# A nanobody against an acyl carrier protein

Our target was an acyl carrier protein from Nocardiaceae: MSETLAGVADIATAFGSATGISRDLRPDDSLTKDLGIDSIASIEMMGLLESRFGVNLIDNPRIVGTETVLQLVDLINDLQTGRVA

We started from this nanobody, numbered sequentially like the target: EVQLLESGGGLVQPGGSLRLSCAASGRTSSLLAMGWFRQAPGKGREFVATITLIFGITYYGDSVKGRFTISRDNSKNTAYLQMNSLRAEDTAVYYCAAATRATYDYSNPSDYDYWGQGTQVTVSS

The predicted pose of the binder on its target:
């Protein structure tokens, strides 16, 4: 149960692994403006989250519109829900 | 199998502005970034700007930083280049380019897999 839903902390873990930076994240933090991720770190974060939750993010058209930590959380959880159906 | 179509080029006076558009069609799901290069007569292609399609991370060439802004429209697979405070040295053919892999800074033409046909920008009084 707990390992199928994403939260802000899961995004923070992936961010830390991709960048080496440990910090608390807020739901409204912008991935690029507030967290400052670069192109390579963004792909690494997506790969970690894909592996953790068993979802496909990089090839999903909805990733293009994702700007905030919360939007990324919501996308992952939507994909988890639709995947099981 | 991606096609890129530029538009928005033209003639403008120094200090003026233009907005270029690049629309991607075909198998666009593999694209990770779209950007612009320019080529003046007798010169090689110069990096202008690139935006990543995942999260909208932007990269700019030094000669345009602060004057040009790249953006994207997620619903149309389209990148835009807003060019402000134009100078005579901005005169060139502007080429849209698209990449299927992430790179460090997108500044090399070899980083890009697909290219448009180019649109002329002329800055002249």
């Amino acid at each position: 149960m707990s390992e199928t839903l994403a939260g802000v902390a899961d995004i923070a873990t992936a961010f830390g692994s991709a960048t080496g930076i440990s910090r608390d994240l807020r739901p409204d933090d912008s991935l690029t403006k507030d967290l400052g991720i670069d192109s390579i770190a963004s792909i690494e974060m997506m790969g970690l989250l894909e592996s953790r939750f068993g979802v496909n993010l990089i090839d999903n058209p909805r990733i293009v519109g994702t700007e905030t930590v919360l939007q990324l959380v919501d996308l992952i959880n939507d994909l988890q829900t639709g995947r099981v159906a | 199998e991606v096609q890129l179509l530029e538009s928005g080029g033209g003639l403008v006076q120094p200090g003026g502005s233009l907005r270029l558009s690049c629309a991607a069609s075909g198998r666009t799901s593999s694209l990770l970034a779209m950007g612009w290069f320019r080529q003046a007569p007798g010169k090689g292609r110069e990096f202008v700007a690139t935006i990543t399609l995942i999260f909208g991370i932007t990269y700019y060439g030094d000669s345009v930083k602060g004057r040009f802004t790249i953006s994207r429209d997620n619903s149309k697979n389209t990148a835009y280049l807003q060019m402000n405070s134009l100078r005579a040295e901005d005169t060139a053919v502007y080429y849209c380019a698209a990449a299927t892999r992430a790179t460090y800074d997108y500044s090399n033409p070899s980083d890009y897999d697909y290219w448009g046909q180019g649109t002329q920008v002329t800055v002249s009084s």

Every structure and effect I describe was computed, and none was confirmed by experiment.

## The CDR1 and CDR3 edges

Our first round made the substitution S30R in the binder's CDR1, and predicted binding was essentially unchanged. Neither serine nor arginine held a steady contact with the target. Elsewhere, binder L32 settled against target I43, A102 against target I40 and R72 against target V64, but the substitution was not kept.

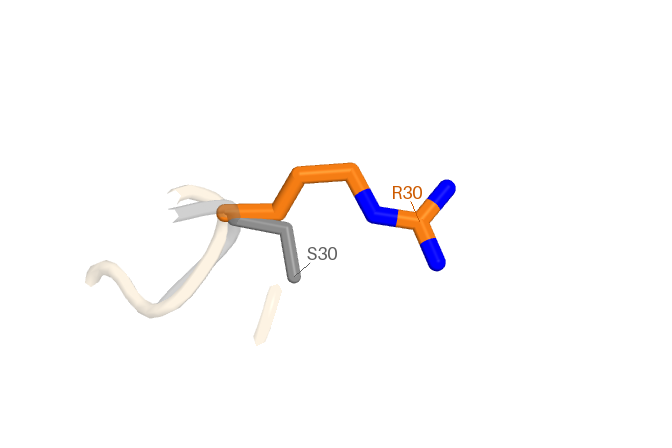
S30R, with the old binder overlaid on the new pose, the old side chain gray, the new one orange and no target residue (otherwise blue) near enough to draw. These views use one predicted model apiece and draw its polar contacts as dashes; some don't hold up in repeat predictions, and the text doesn't count them.

Round two paired S30R with Y104N in CDR3, and predicted binding was stronger. R30 still had no steady partner, and asparagine only grazed target I40, as tyrosine had. Since S30R alone had been neutral, Y104N presumably made the difference, though the contacts don't say how: the gains at binder L32 and A102 had appeared in round one too. Both substitutions went into the best design so far.

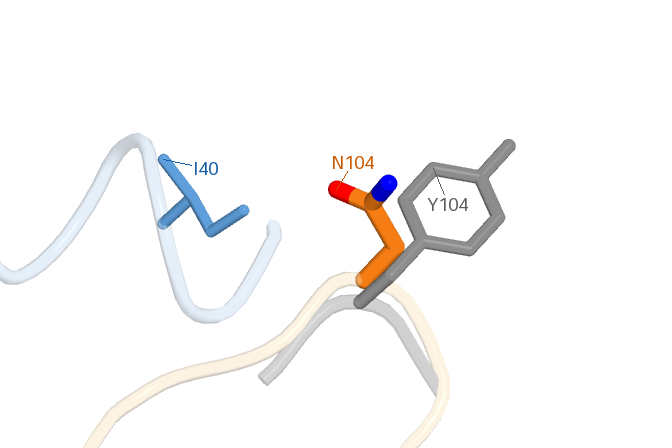
Y104N beside target I40.

## The CDR2 loop and its neighbors

Round three combined L53M and F55H in CDR2, with a strongly negative predicted effect. Binder L53 had only brushed target V64, but F55 had nestled among target L31, I37, S42, M46, I63 and T66, a largely hydrophobic pocket. The variant could not be placed reliably. A smaller, more polar histidine may suit that pocket poorly, although the methionine could share the blame.

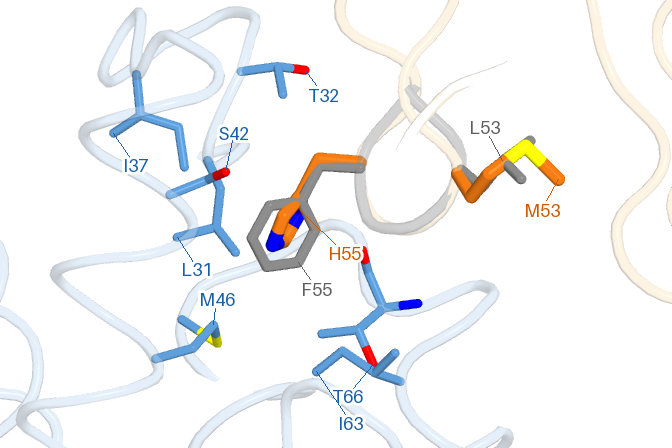
F55H and L53M overlaid on the earlier pose, with target L31, T32, I37, S42, M46, I63 and T66.

In round four, A102P in CDR3 was predicted to impair binding. Alanine had rested on target I40, whereas proline leaned on target I43. Binder Y106 lost its hydrogen bond and packing with target S39, which instead bonded to binder Y59 and the backbones of T103 and N104. Proline's rigid ring probably reshaped the loop, and the new bonds apparently did not compensate.

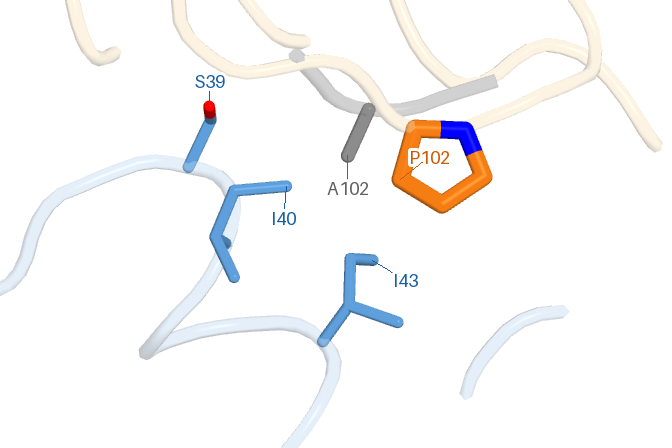
A102P with target S39, I40 and I43.

With I54W and F55V in round five, the nanobody was predicted to bind much more weakly. Binder I54 had lain against target I58 and I63, next to F55 in its pocket, and now no dependable pose emerged. Both replacements were hydrophobic, so shape may matter too: tryptophan could crowd its site while valine left the pocket underfilled.

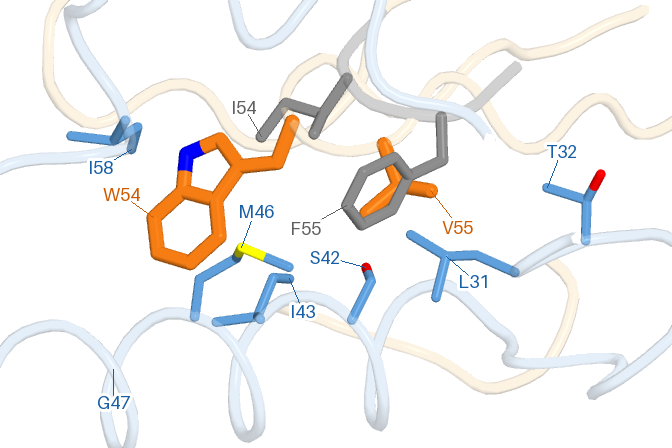
F55V and I54W with target L31, T32, S42, I43, M46, G47 and I58.

Round six tried I57P alone, and predicted binding fell sharply. The binder's isoleucine had covered target T32, I37 and D38, along a loop, while the proline variant had no trustworthy placement. Proline offers less reach and removes a backbone NH, so it may have cost both the packing and the shape of CDR2.

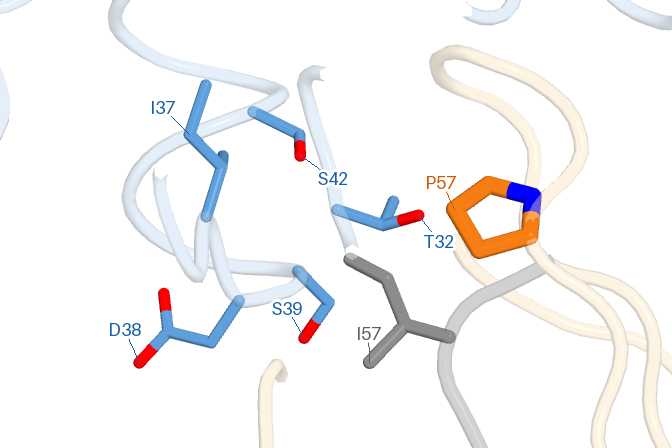
I57P with target T32, I37, D38, S39 and S42.

For round seven the substitutions were L53F and F55D, and predicted binding was far weaker. The light touch of binder L53 on target V64 and the extensive packing of F55 gave way to an uncertain pose. Burying aspartate's charge among nonpolar side chains would be costly, though we cannot separate that from the added bulk at 53.

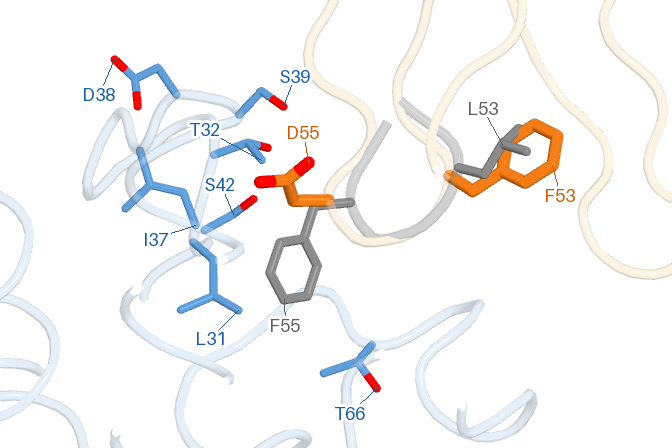
F55D and L53F overlaid on the earlier pose, with target L31, T32, I37, D38, S39, S42 and T66.

## Around the target's S39 to I43 helix

Round eight brought T52S and N104V, which were predicted to impair binding severely. Binder T52 had just reached target S39, N104 had skimmed target I40, and the variant's position was unresolved. Such faint contacts don't explain so large a loss. Either residue might have been supporting the shape of its own loop.

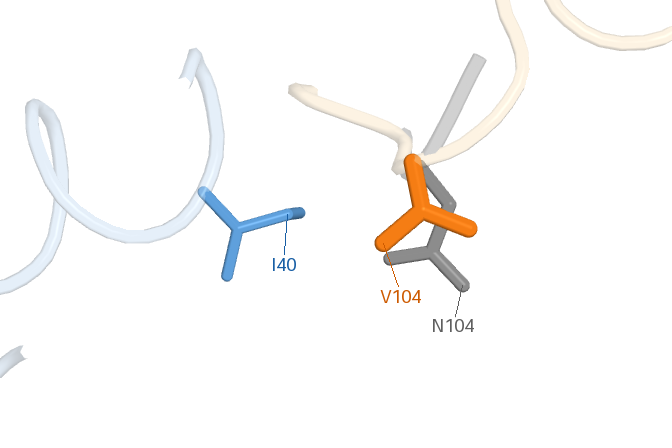
N104V beside target I40.

Y59G and A102G came in round nine, and the predicted effect was heavily negative. Binder Y59 had rested on target S39 and hydrogen-bonded to its backbone, while A102 had met target I40. No credible pose remained. Glycine removes those side chains and loosens the backbone, and either change could have mattered.

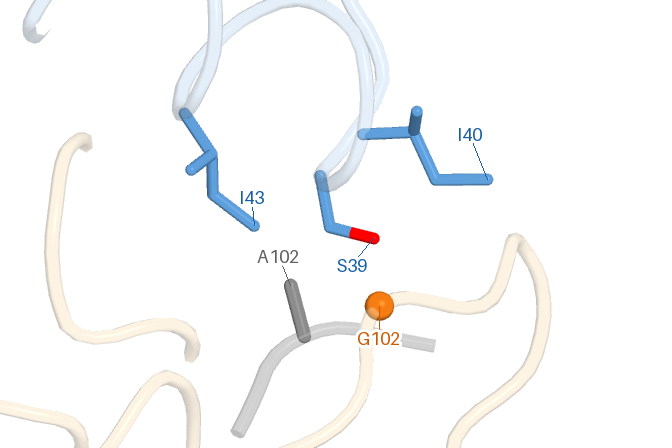
A102G with target S39, I40 and I43.

In round ten, L32M with Y106W gave much weaker predicted binding. Binder L32 had sat against target I43, and Y106 had both packed against and hydrogen-bonded to target S39. The new complex could not be modelled with confidence. Tryptophan lacks tyrosine's hydroxyl and methionine is more flexible than leucine, so both were plausible causes.

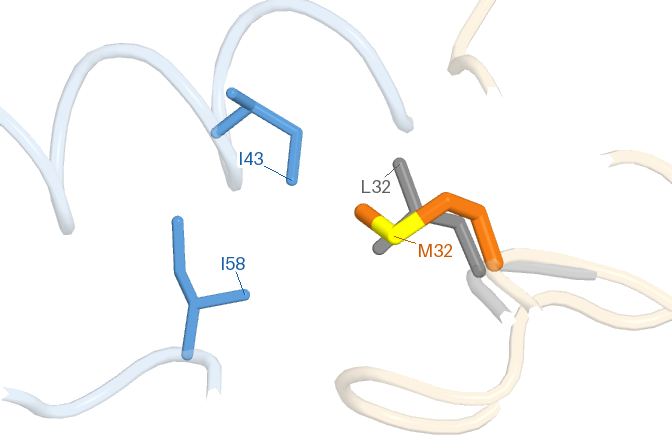
L32M with target I43 and I58.

Round eleven made two conservative substitutions, L32I and F55Y, and the variant was predicted to bind far more weakly. It had no reliable pose to replace the one with binder L32 on target I43 and F55 in the pocket. Perhaps the pocket had no room or partner for a hydroxyl, or isoleucine branched in the wrong place.

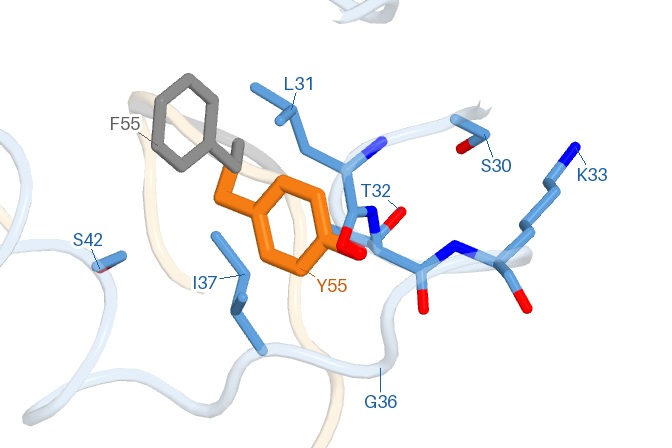
F55Y overlaid on the earlier pose, with target S30, L31, T32, K33, G36, I37 and S42.

Round twelve tested L32D by itself, and predicted binding was weaker. Leucine had given target I43 a nonpolar partner, whereas the aspartate variant was not placed convincingly. I would infer that a short, charged side chain is a poor match for that isoleucine, especially on an already acidic target.

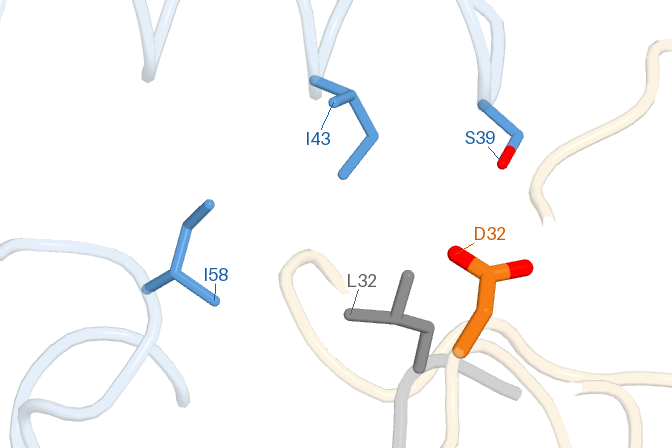
L32D with target S39, I43 and I58.

## Along the target's I58 to V64 stretch and the pocket rim

In round thirteen, L53Q and T58K were predicted to improve binding. Where leucine had merely brushed target V64, binder Q53 hydrogen-bonded to the backbone of target I58, lay against target I63 and made a backbone-to-backbone bond with V64. Binder I54 gave up target I63 and gained S42, I43 and M46.

Glutamine's amide can satisfy exposed backbone, which leucine, methionine and phenylalanine side chains cannot. That makes it the likelier contributor, since binder position 58 had no steady contact before or after, but neither substitution was tested alone. Both were carried forward.

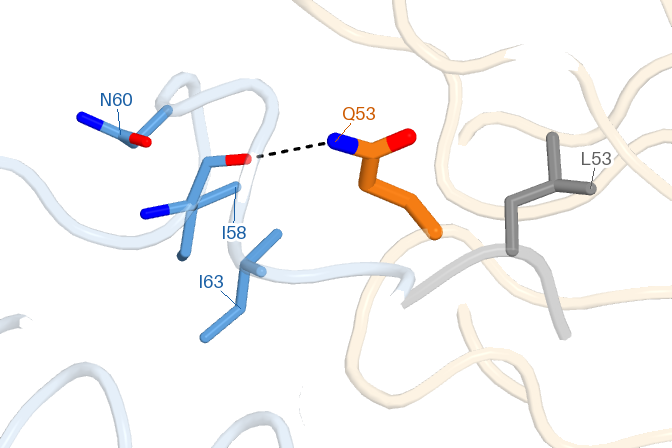
L53Q with target I58, N60 and I63.

Round fourteen introduced F55R, and the predicted effect was strongly negative. By then binder F55 touched target L31, I37, S42, M46, I63, T66 and L72, and shared a backbone hydrogen bond with I63. With arginine, the pose became uncertain. This substitution isolated position 55, and it fitted the idea that the pocket favors an uncharged ring of phenylalanine's size.

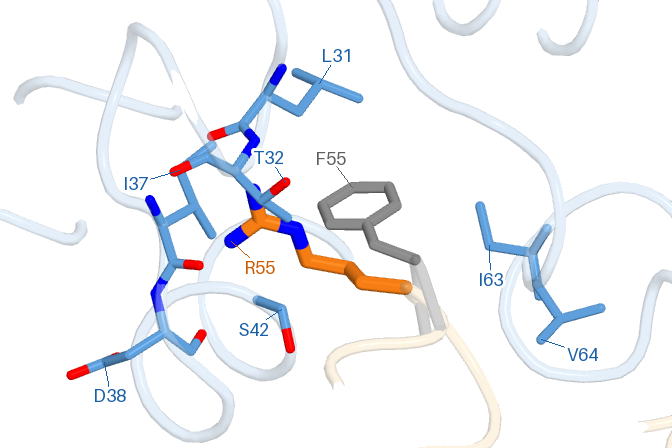
F55R overlaid on the earlier pose, with target L31, T32, I37, D38, S42, I63 and V64.

S29F and I57A followed in round fifteen, and predicted binding dropped steeply. Binder S29 had been at the fringe of target D59, and I57 had rested on target D38. The variant found no dependable placement. Alanine may have been too short to preserve that packing, or phenylalanine too bulky for CDR1.

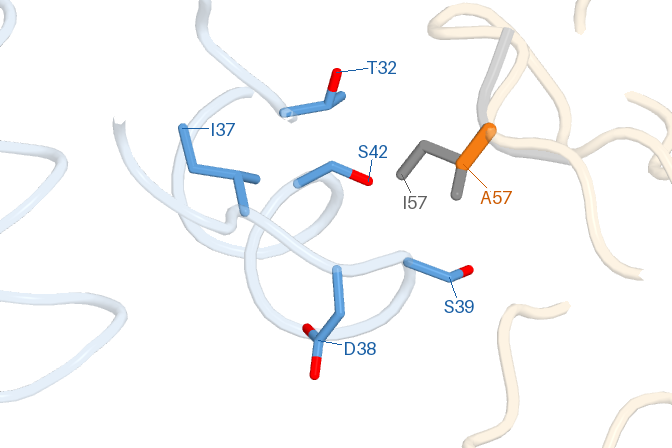
I57A overlaid on the earlier pose, with target T32, I37, D38, S39 and S42.

With S29V in round sixteen, the nanobody was predicted to bind more tightly. Serine's faint contact with target D59 disappeared and valine made no steady contact of its own, but neighboring binder R30 now lay against target I58. The benefit was probably indirect, with a compact, branched residue helping to position CDR1. This became the best design so far.

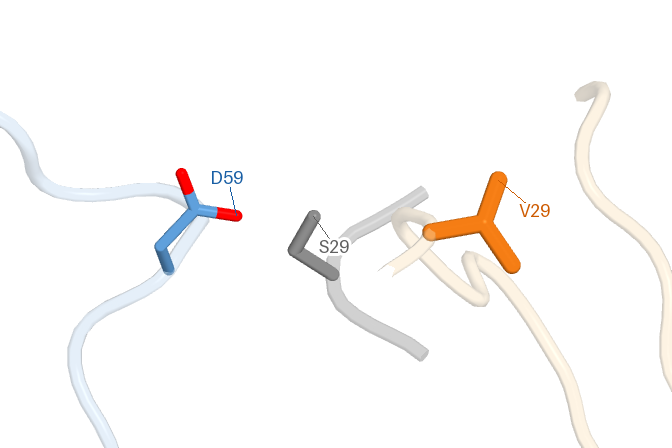
S29V near target D59.

Round seventeen combined G56E and I57K, and predicted binding was much weaker. Binder G56 had made a backbone hydrogen bond with target V64, and I57 had leaned on target D38. The variant could not be positioned with any assurance. Lysine might seem a natural partner for D38, but any benefit may have been outweighed by losing isoleucine's packing or glycine's freedom to turn.

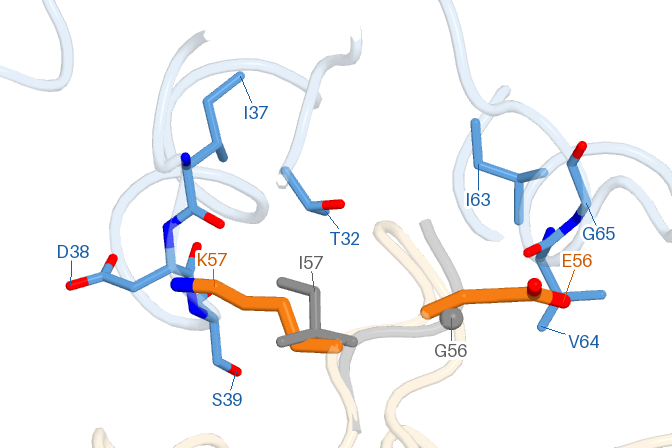
I57K and G56E overlaid on the earlier pose, with target T32, I37, D38, S39, I63, V64 and G65.

## The whole interface

The best design overall came from round sixteen and carried S29V, S30R, L53Q, T58K and Y104N: EVQLLESGGGLVQPGGSLRLSCAASGRTVRLLAMGWFRQAPGKGREFVATITQIFGIKYYGDSVKGRFTISRDNSKNTAYLQMNSLRAEDTAVYYCAAATRATNDYSNPSDYDYWGQGTQVTVSS

Its predicted binding was far stronger than that of the starting nanobody, although the modelled interface was only moderately confident. In it, binder R30 also formed a salt bridge with target D59, and framework N74 rested against target P61 and V64.

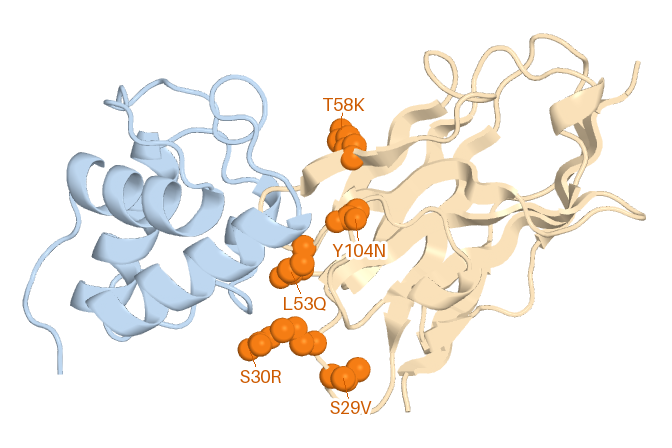
The final complex, with the target pale blue, the binder pale orange and side chains that differ from the start as orange spheres.

So what did this target want? The predictions favored a hydrophobic center supplied by the binder's CDR2: phenylalanine at 55 in the pocket, isoleucine at 54 against target S42, I43, M46 and I58, and isoleucine at 57 over target D38. Beside these, they favored glutamine at 53 and glycine at 56, hydrogen-bonding to the target's backbone.

Along the target's helix, the favored design kept leucine at binder position 32 and alanine at 102 for nonpolar packing, with tyrosines at 59 and 106 bonding to target S39. At the edges, the predictions preferred valine at 29, alongside arginine at 30, and asparagine at 104.

They argued most directly against arginine at binder position 55, aspartate at 32 and proline at 57 or 102. Every other replacement of F55 was also predicted to weaken binding greatly, though always alongside a second substitution. On this evidence, the predictions favored preserving the hydrophobic center and adjusting the residues around it.